# Fitting a helical minibinder to an acidic PepSY surface

How does a small protein grip a surface crowded with carboxylates? Opposite charges attract, but exposed charged groups are already well served by water, and pairing them means giving some of that water up. This was the problem posed by the glutamate-rich strands of our target, a PepSY domain-containing protein from Limosilactobacillus. Every structure and binding effect described here was computed, not measured.

Target sequence: MTKKSFKKQAIHLFAVTVLTTSSLGGVVLATTPIASAATVSQSKIKIDEKTAVQKFNKQFKNVKIDEIQLETKGNKFVYEISGSDNQKEYSADVNAKSGKVTNAHSEPANNGEQKNHLNLDKLISRKKANQIAEKAAKKGQGQSWTLENENGTPVWEVEVVNGKKSTEVKINAQSKKVLNVEQDN

Starting binder sequence: MRFTEMLYRYIPTLPSSRVRRKGKRILRKMLRKNGGRDLSAEEARKFMEKLAAVRAEEERRMRQ

Folding the sequences together gives this model.
Amino acid sequence: MTKKSFKKQAIHLFAVTVLTTSSLGGVVLATTPIASAATVSQSKIKIDEKTAVQKFNKQFKNVKIDEIQLETKGNKFVYEISGSDNQKEYSADVNAKSGKVTNAHSEPANNGEQKNHLNLDKLISRKKANQIAEKAAKKGQGQSWTLENENGTPVWEVEVVNGKKSTEVKINAQSKKVLNVEQDN
Amino acid sequence: MRFTEMLYRYIPTLPSSRVRRKGKRILRKMLRKNGGRDLSAEEARKFMEKLAAVRAEEERRMRQ
């Protein structure tokens, strides 16, 4: 890890791009349709976060959950789940409609870090966090939900989208208390 | 120049998985706000500031 990251990382970025973007025409952001979607209907979320964790744990047995994110990818919703054991960190995506697990991978865990794993049974649901966040934002629809511990406290962070405006709402996942509301203009 | 493309290529080179996840999330949020257009230089600078904060937090967590 170096402080001189811009120039050195720019060189690394070019090298990685050449090797990994042989089909670059399809990944150039100027040619993708992802720029046009305003919001995606939450009715496309067929699998709740508990079910998504069950699918993740079929892929990674005996792995405890550290973070759950649900967000749009194109016109779909996809969970991104991260977990760990004493040796490795694990990640995978779970399609919010089908439950299909993709992009499963792992890497060595950071030494010395103790993680406060999530226990969903003791926390409010995504749906409840969404209701609270939309009320706090006053207008718009939730489009992204992230659950993780922040300084030992389990927190839902919800992005509520109204047209081109978004509001980020942080909620204590145990007490339901709104911790922060920030409009991102 | 394509700031958005440069940042999508930069984030995977970061050593921490948590920093990579949060970096991608920051970038996706910025793109949703600006309608998916390429980031301006100012937006790219703001991304780097937010990412620096994430990296600093991760360094503190690793020393605990």

The 64-residue binder laid its second helix, rich in arginine and lysine, across those strands, while its third helix approached a target loop around Glu113. All changes were made in the binder, and each mutant was compared with the parent, meaning the best design up to that point.

## 1. Positions 24 and 25

The first mutant combined p.Lys24Ala and p.Arg25Phe in helix 2 and was predicted to bind more tightly. Position 24 had no stable contact before or after. Arg25 had formed a salt bridge with target Glu67 and rested against Gln69 and Thr146, whereas Phe25 lay against Gln69, Glu71 and Ser144. As the pose shifted, binder Lys22 took over the bridge to Glu67. The ring may thus have added packing while a neighbour covered the charge, although the two changes were not separated. Both were carried forward.

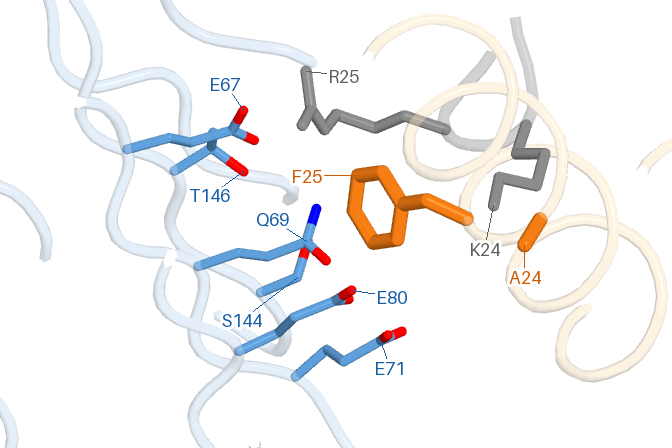
p.Arg25Phe and p.Lys24Ala near target Glu67, Gln69, Glu71 and Ser144, with old side chains gray, new ones orange and target residues blue. Dashes in these pictures mark polar contacts in a single prediction; the text counts only contacts that most of the models share.

## 2. Positions 9, 17 and 58

Together, p.Arg9Ile, p.Ser17Tyr and p.Glu58Lys, one in each helix, were expected to reduce affinity. Tyr17 gave up serine's hydrogen bond to target Glu89 for one to Ser91, and packed against Gly25, His105 and Glu107. Ile9 and Lys58 only grazed the target, and binder Lys29 lost its packing against target Glu159. The new contacts did not add up to a gain, and no single change could be blamed.

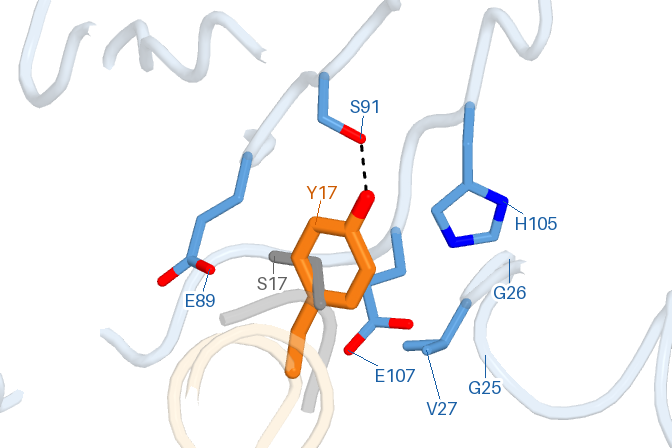
p.Ser17Tyr with target Glu89, Ser91, His105 and Glu107.

## 3. Position 15

With p.Pro15Lys, in the loop before helix 2, predicted affinity was essentially unchanged. Proline had made no lasting contact, and lysine merely brushed target Glu107, forming no salt bridge. The parent stayed.

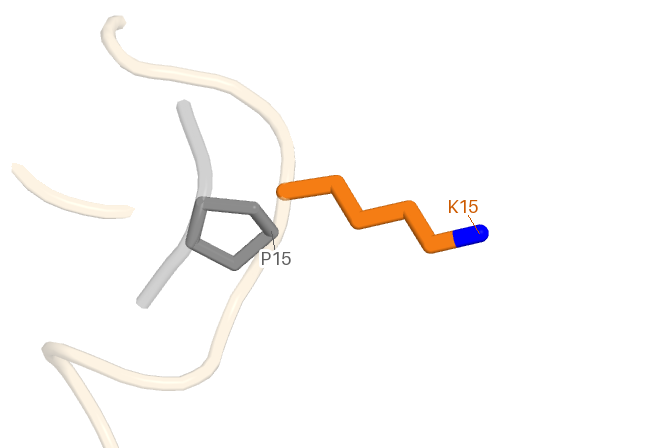
p.Pro15Lys, with no target residue near enough to draw.

## 4. Positions 5 and 7

The helix 1 pair p.Glu5Leu and p.Leu7Phe was level with the parent by the score. Position 5 stayed clear of the target, and Phe7 lost the contact leucine had made with target Phe14, which suggested that this contact mattered little. Neither change was kept.

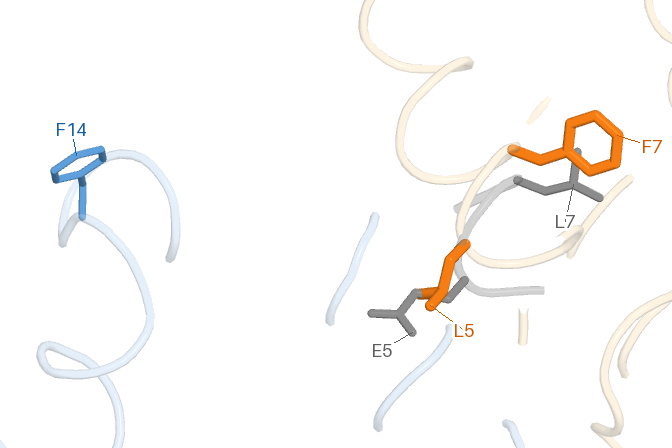
p.Glu5Leu and p.Leu7Phe with target Phe14.

## 5. Position 33

On its own, p.Lys33Arg in helix 2 was expected to enhance affinity. Lysine had bonded to the charge and backbone of target Asp184. Arginine instead bridged to Glu159, replacing binder Arg32 there, and packed against Val161. Its longer reach and flat guanidinium group plausibly suited a spot that offered both a carboxylate and a nonpolar surface. This mutant became the parent.

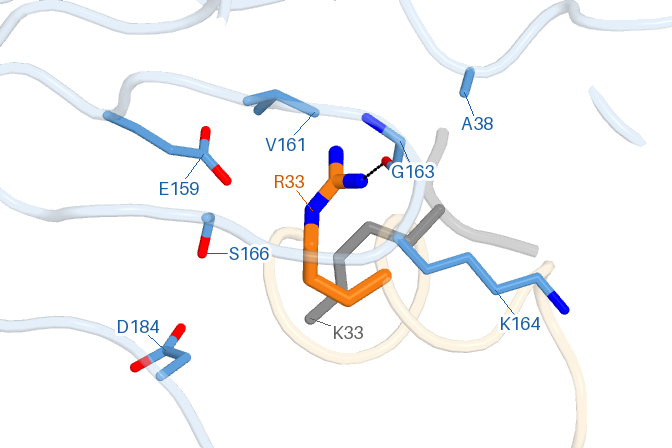
p.Lys33Arg with target Glu159, Val161 and Asp184.

## 6. Positions 9, 25 and 33

A mutant carrying p.Arg9Phe, p.Phe25Asn and p.Arg33Gln was predicted to bind far more weakly. Phe9 lost arginine's packing against target Ile11 and Phe14. Asn25 exchanged the ring's broad contact for a hydrogen bond to target Gln69, and Gln33 left Glu159 and Val161 to hydrogen-bond with Asp184. Small neutral amides probably replaced packing and charge poorly, though each change's share was unknown.

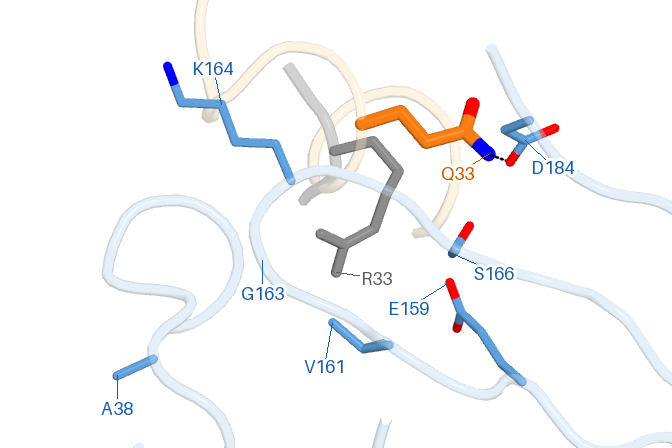
p.Arg33Gln with target Glu159, Val161 and Asp184.

## 7. Position 58

The helix 3 change p.Glu58Ser made no appreciable difference to the score. Glutamate had sat close to the like charge of target Glu113, while serine had no steady partner. Removing that apparent repulsion was not enough, and the parent was retained.

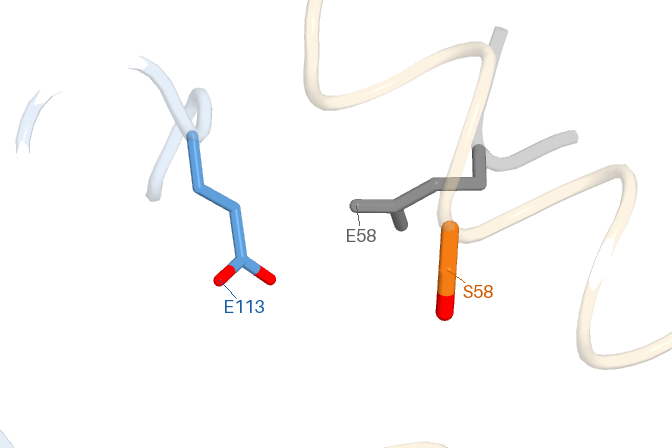
p.Glu58Ser with target Glu113.

## 8. Positions 25 and 29

Combining p.Phe25Leu with p.Lys29Arg gave a mutant inferior by the score. Leu25 still touched target Gln69 and Glu71 but no longer Ser144. Arg29 kept lysine's bridge to target Glu168, adding another to Glu159 and a hydrogen bond to Ser144. These extra polar contacts apparently could not offset what was lost around position 25.

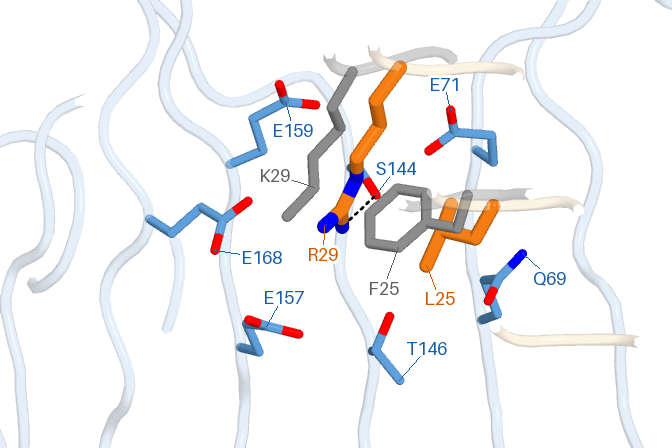
p.Lys29Arg and p.Phe25Leu with target Gln69, Glu71, Ser144, Glu159 and Glu168.

## 9. Positions 18, 20 and 22

Introducing p.Arg18Gln, p.Arg20Asn and p.Lys22His into helix 2 left the design far inferior by the score. In the parent, Arg18 had paired with target Glu148, Arg20 with Glu107, and Lys22 with Glu67 and Glu148. The mutant could not be placed reliably, so its contacts were unknown. Stripping this cluster of positive charge likely removed an anchor.

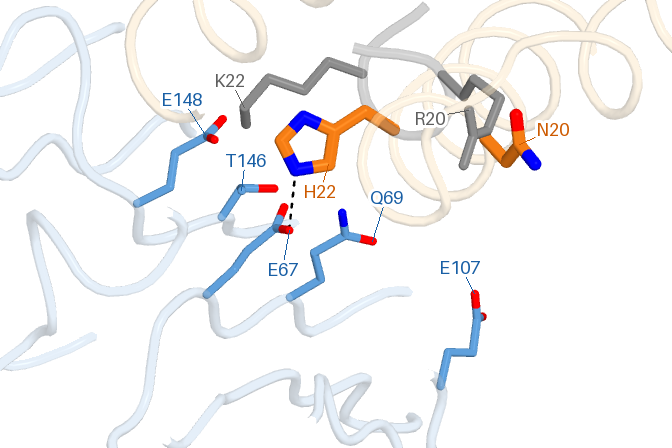
p.Lys22His and p.Arg20Asn with target Glu67, Glu107 and Glu148.

## 10. Positions 18 and 64

The changes p.Arg18Glu and p.Gln64Arg were expected to reduce affinity sharply. Position 18 went from bridging target Glu148 to facing the like charges of Glu148 and Glu113. At the binder's C terminus, Arg64 lost glutamine's hydrogen bond to the backbone of target Gly112. The charge reversal was the likelier cause, but it was not tested alone.

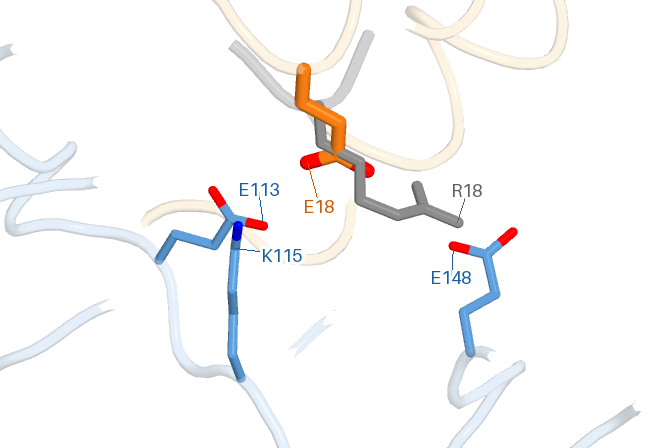
p.Arg18Glu with target Glu113 and Glu148.

## 11. Positions 7, 20 and 25

Much weaker binding was predicted for p.Leu7Trp, p.Arg20His and p.Phe25Ser together. Trp7 made only glancing contact with target Val18. His20 lost the salt bridge to target Glu107, and Ser25 offered a hydrogen bond to Gln69 in place of the ring's packing. Either loss in helix 2, or both, could have been responsible.

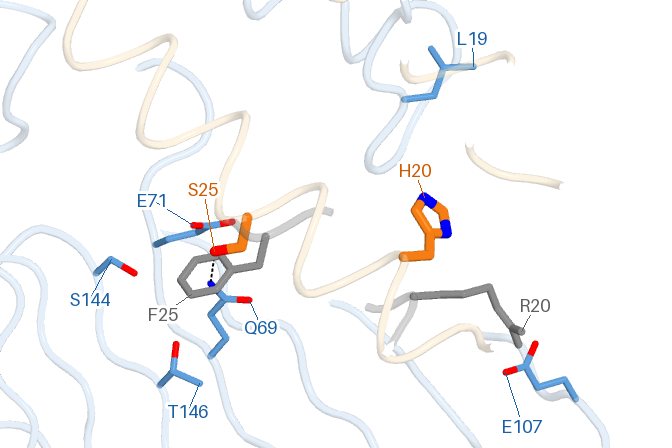
p.Arg20His and p.Phe25Ser with target Gln69, Glu71, Glu107 and Ser144.

## 12. Position 32

The single change p.Arg32Gln in helix 2 was predicted to weaken binding. Arginine had bridged to target Glu71 and hydrogen-bonded to both the side chain and backbone of Thr72. Glutamine kept only the side-chain bond, suggesting that charge and reach mattered here.

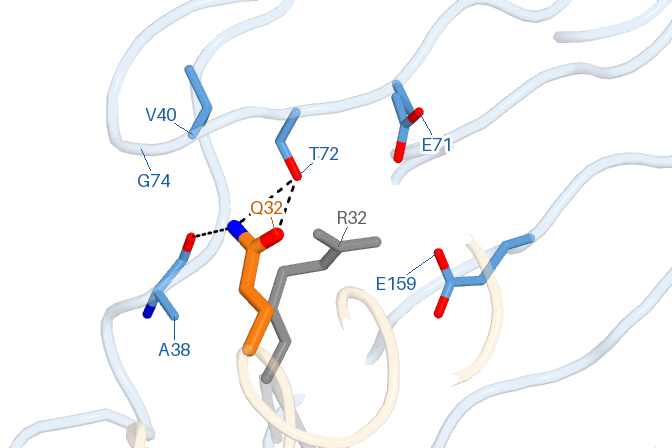
p.Arg32Gln with target Glu71 and Thr72.

## 13. Position 25

Tested alone, p.Phe25Leu was inferior by the score. Leucine packed only against target Gln69, losing Glu71 and Ser144, and binder Arg21 and Arg32 also lost contacts as the pose moved. Hydrophobicity by itself seemed insufficient: a broad, flat ring apparently covered this patch better than a branched chain.

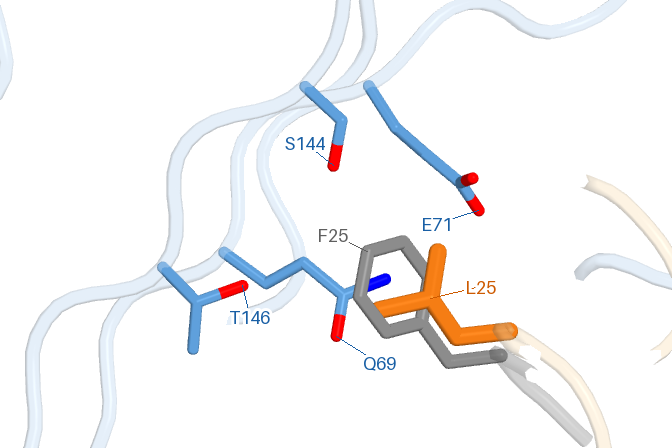
p.Phe25Leu with target Gln69, Glu71 and Ser144.

## 14. Positions 3 and 32

The mutant with p.Phe3Pro and p.Arg32Ser was expected to have reduced affinity. Position 3 had no stable target contact in either form, while Ser32 lost all of arginine's bonds to target Glu71 and Thr72. That agreed with the glutamine result, although proline might also have disturbed helix 1.

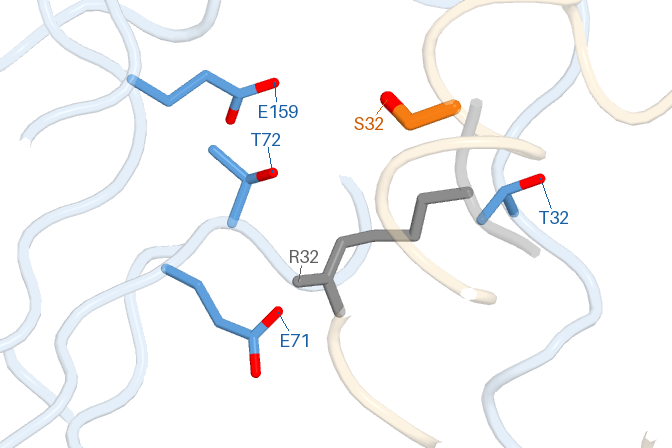
p.Arg32Ser with target Glu71 and Thr72.

## 15. Positions 12, 17 and 58

With p.Pro12Ala, p.Ser17Ala and p.Glu58Gln, the design was superior by the score. Ala12, in helix 1, lost proline's faint contact with target Thr17. Ala17 traded the hydrogen bond to target Glu89 for packing against Glu107. Gln58 turned a like-charge encounter with target Glu113 into a hydrogen bond, which serine had not done. That bond may have helped, but the credit belonged to the set, and all three changes were carried forward.

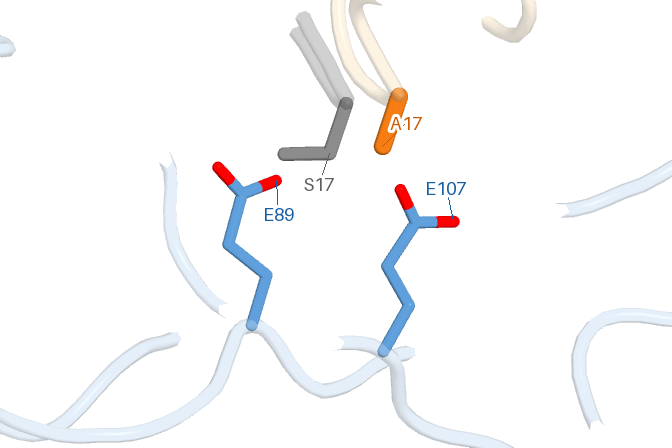
p.Ser17Ala with target Glu89 and Glu107.

## 16. Position 15

Predicted binding held about steady with p.Pro15Asn. The loop lost a marginal contact with target Glu107, and binder Arg33 moved from target Glu159 to the backbone of Lys164. The contacts did not explain why losing that bridge cost so little. The parent stayed.

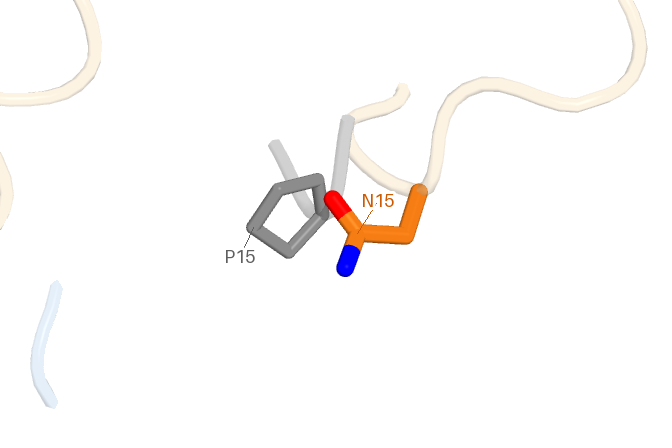
p.Pro15Asn, with no target residue within drawing range.

## 17. Position 64

The terminal change p.Gln64Lys was roughly neutral by the score and was not adopted. Glutamine had rested against target Gln114, which lysine only skimmed, and the added charge found no acidic partner.

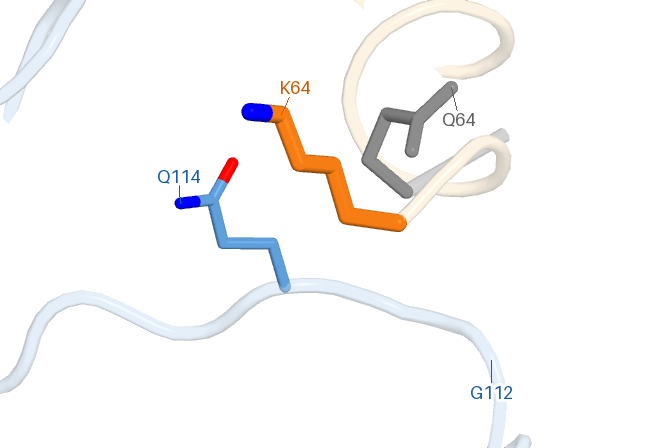
p.Gln64Lys with target Gly112 and Gln114.

## 18. Position 31

For p.Leu31Met, expected affinity matched the parent's. Although it lay in helix 2, neither side chain engaged the target steadily, so this swap between nonpolar residues had little to act on.

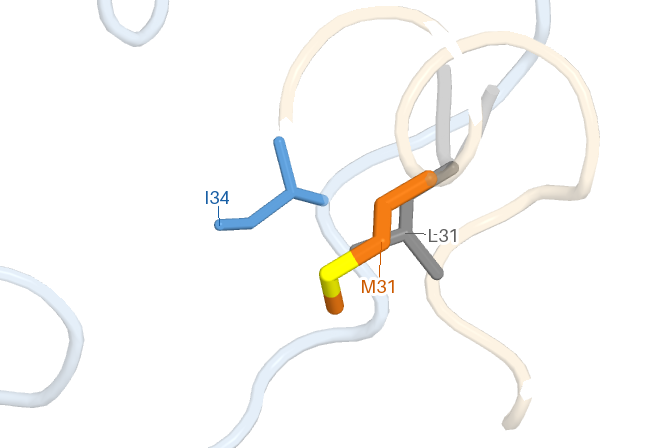
p.Leu31Met with target Ile34.

## What this target asked of a binder

The best design was mutant 15, carrying p.Pro12Ala, p.Ser17Ala, p.Lys24Ala, p.Arg25Phe, p.Lys33Arg and p.Glu58Gln. It was far superior to the start by the score, and its interface was predicted with confidence.

Final binder sequence: MRFTEMLYRYIATLPSARVRRKGAFILRKMLRRNGGRDLSAEEARKFMEKLAAVRAEQERRMRQ

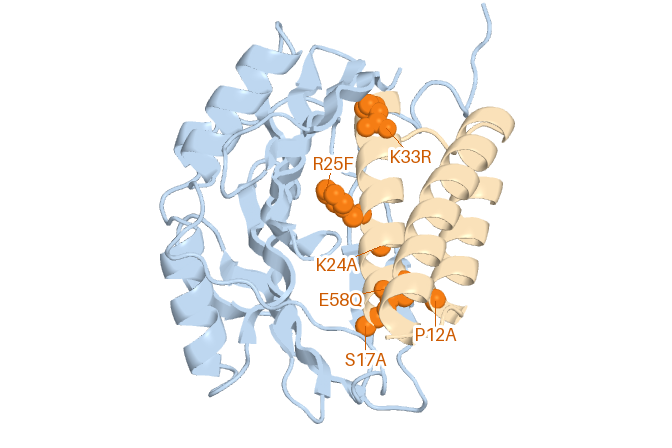
The final complex, with the target pale blue, the binder pale orange and side chains that differ from the start as orange spheres.

The predictions favored long, positive side chains along helix 2. Binder Arg18, Arg20 and Lys22 met target Glu148, Glu107 and Glu67, although they were only ever changed in combinations. Arg21, Arg28 and Lys29 added bridges to target Glu67, Glu71 and Glu168. Single changes supported arginine at position 32, facing target Glu71 and Thr72, and at position 33, facing Glu159.

Amid these charges, the predictions favored an aromatic ring at binder position 25, spread over target Gln69, Glu71 and Ser144. Alanine at 17 and a neutral hydrogen-bonding glutamine at 58 belonged to a favorable set, while positions 5, 7, 15, 31 and 64 tolerated at least some substitutions.

What the predictions disfavored was neutralizing or reversing the bridging charges of helix 2, or replacing the ring with a smaller side chain. Extra positive charge without an acidic partner brought no computed gain.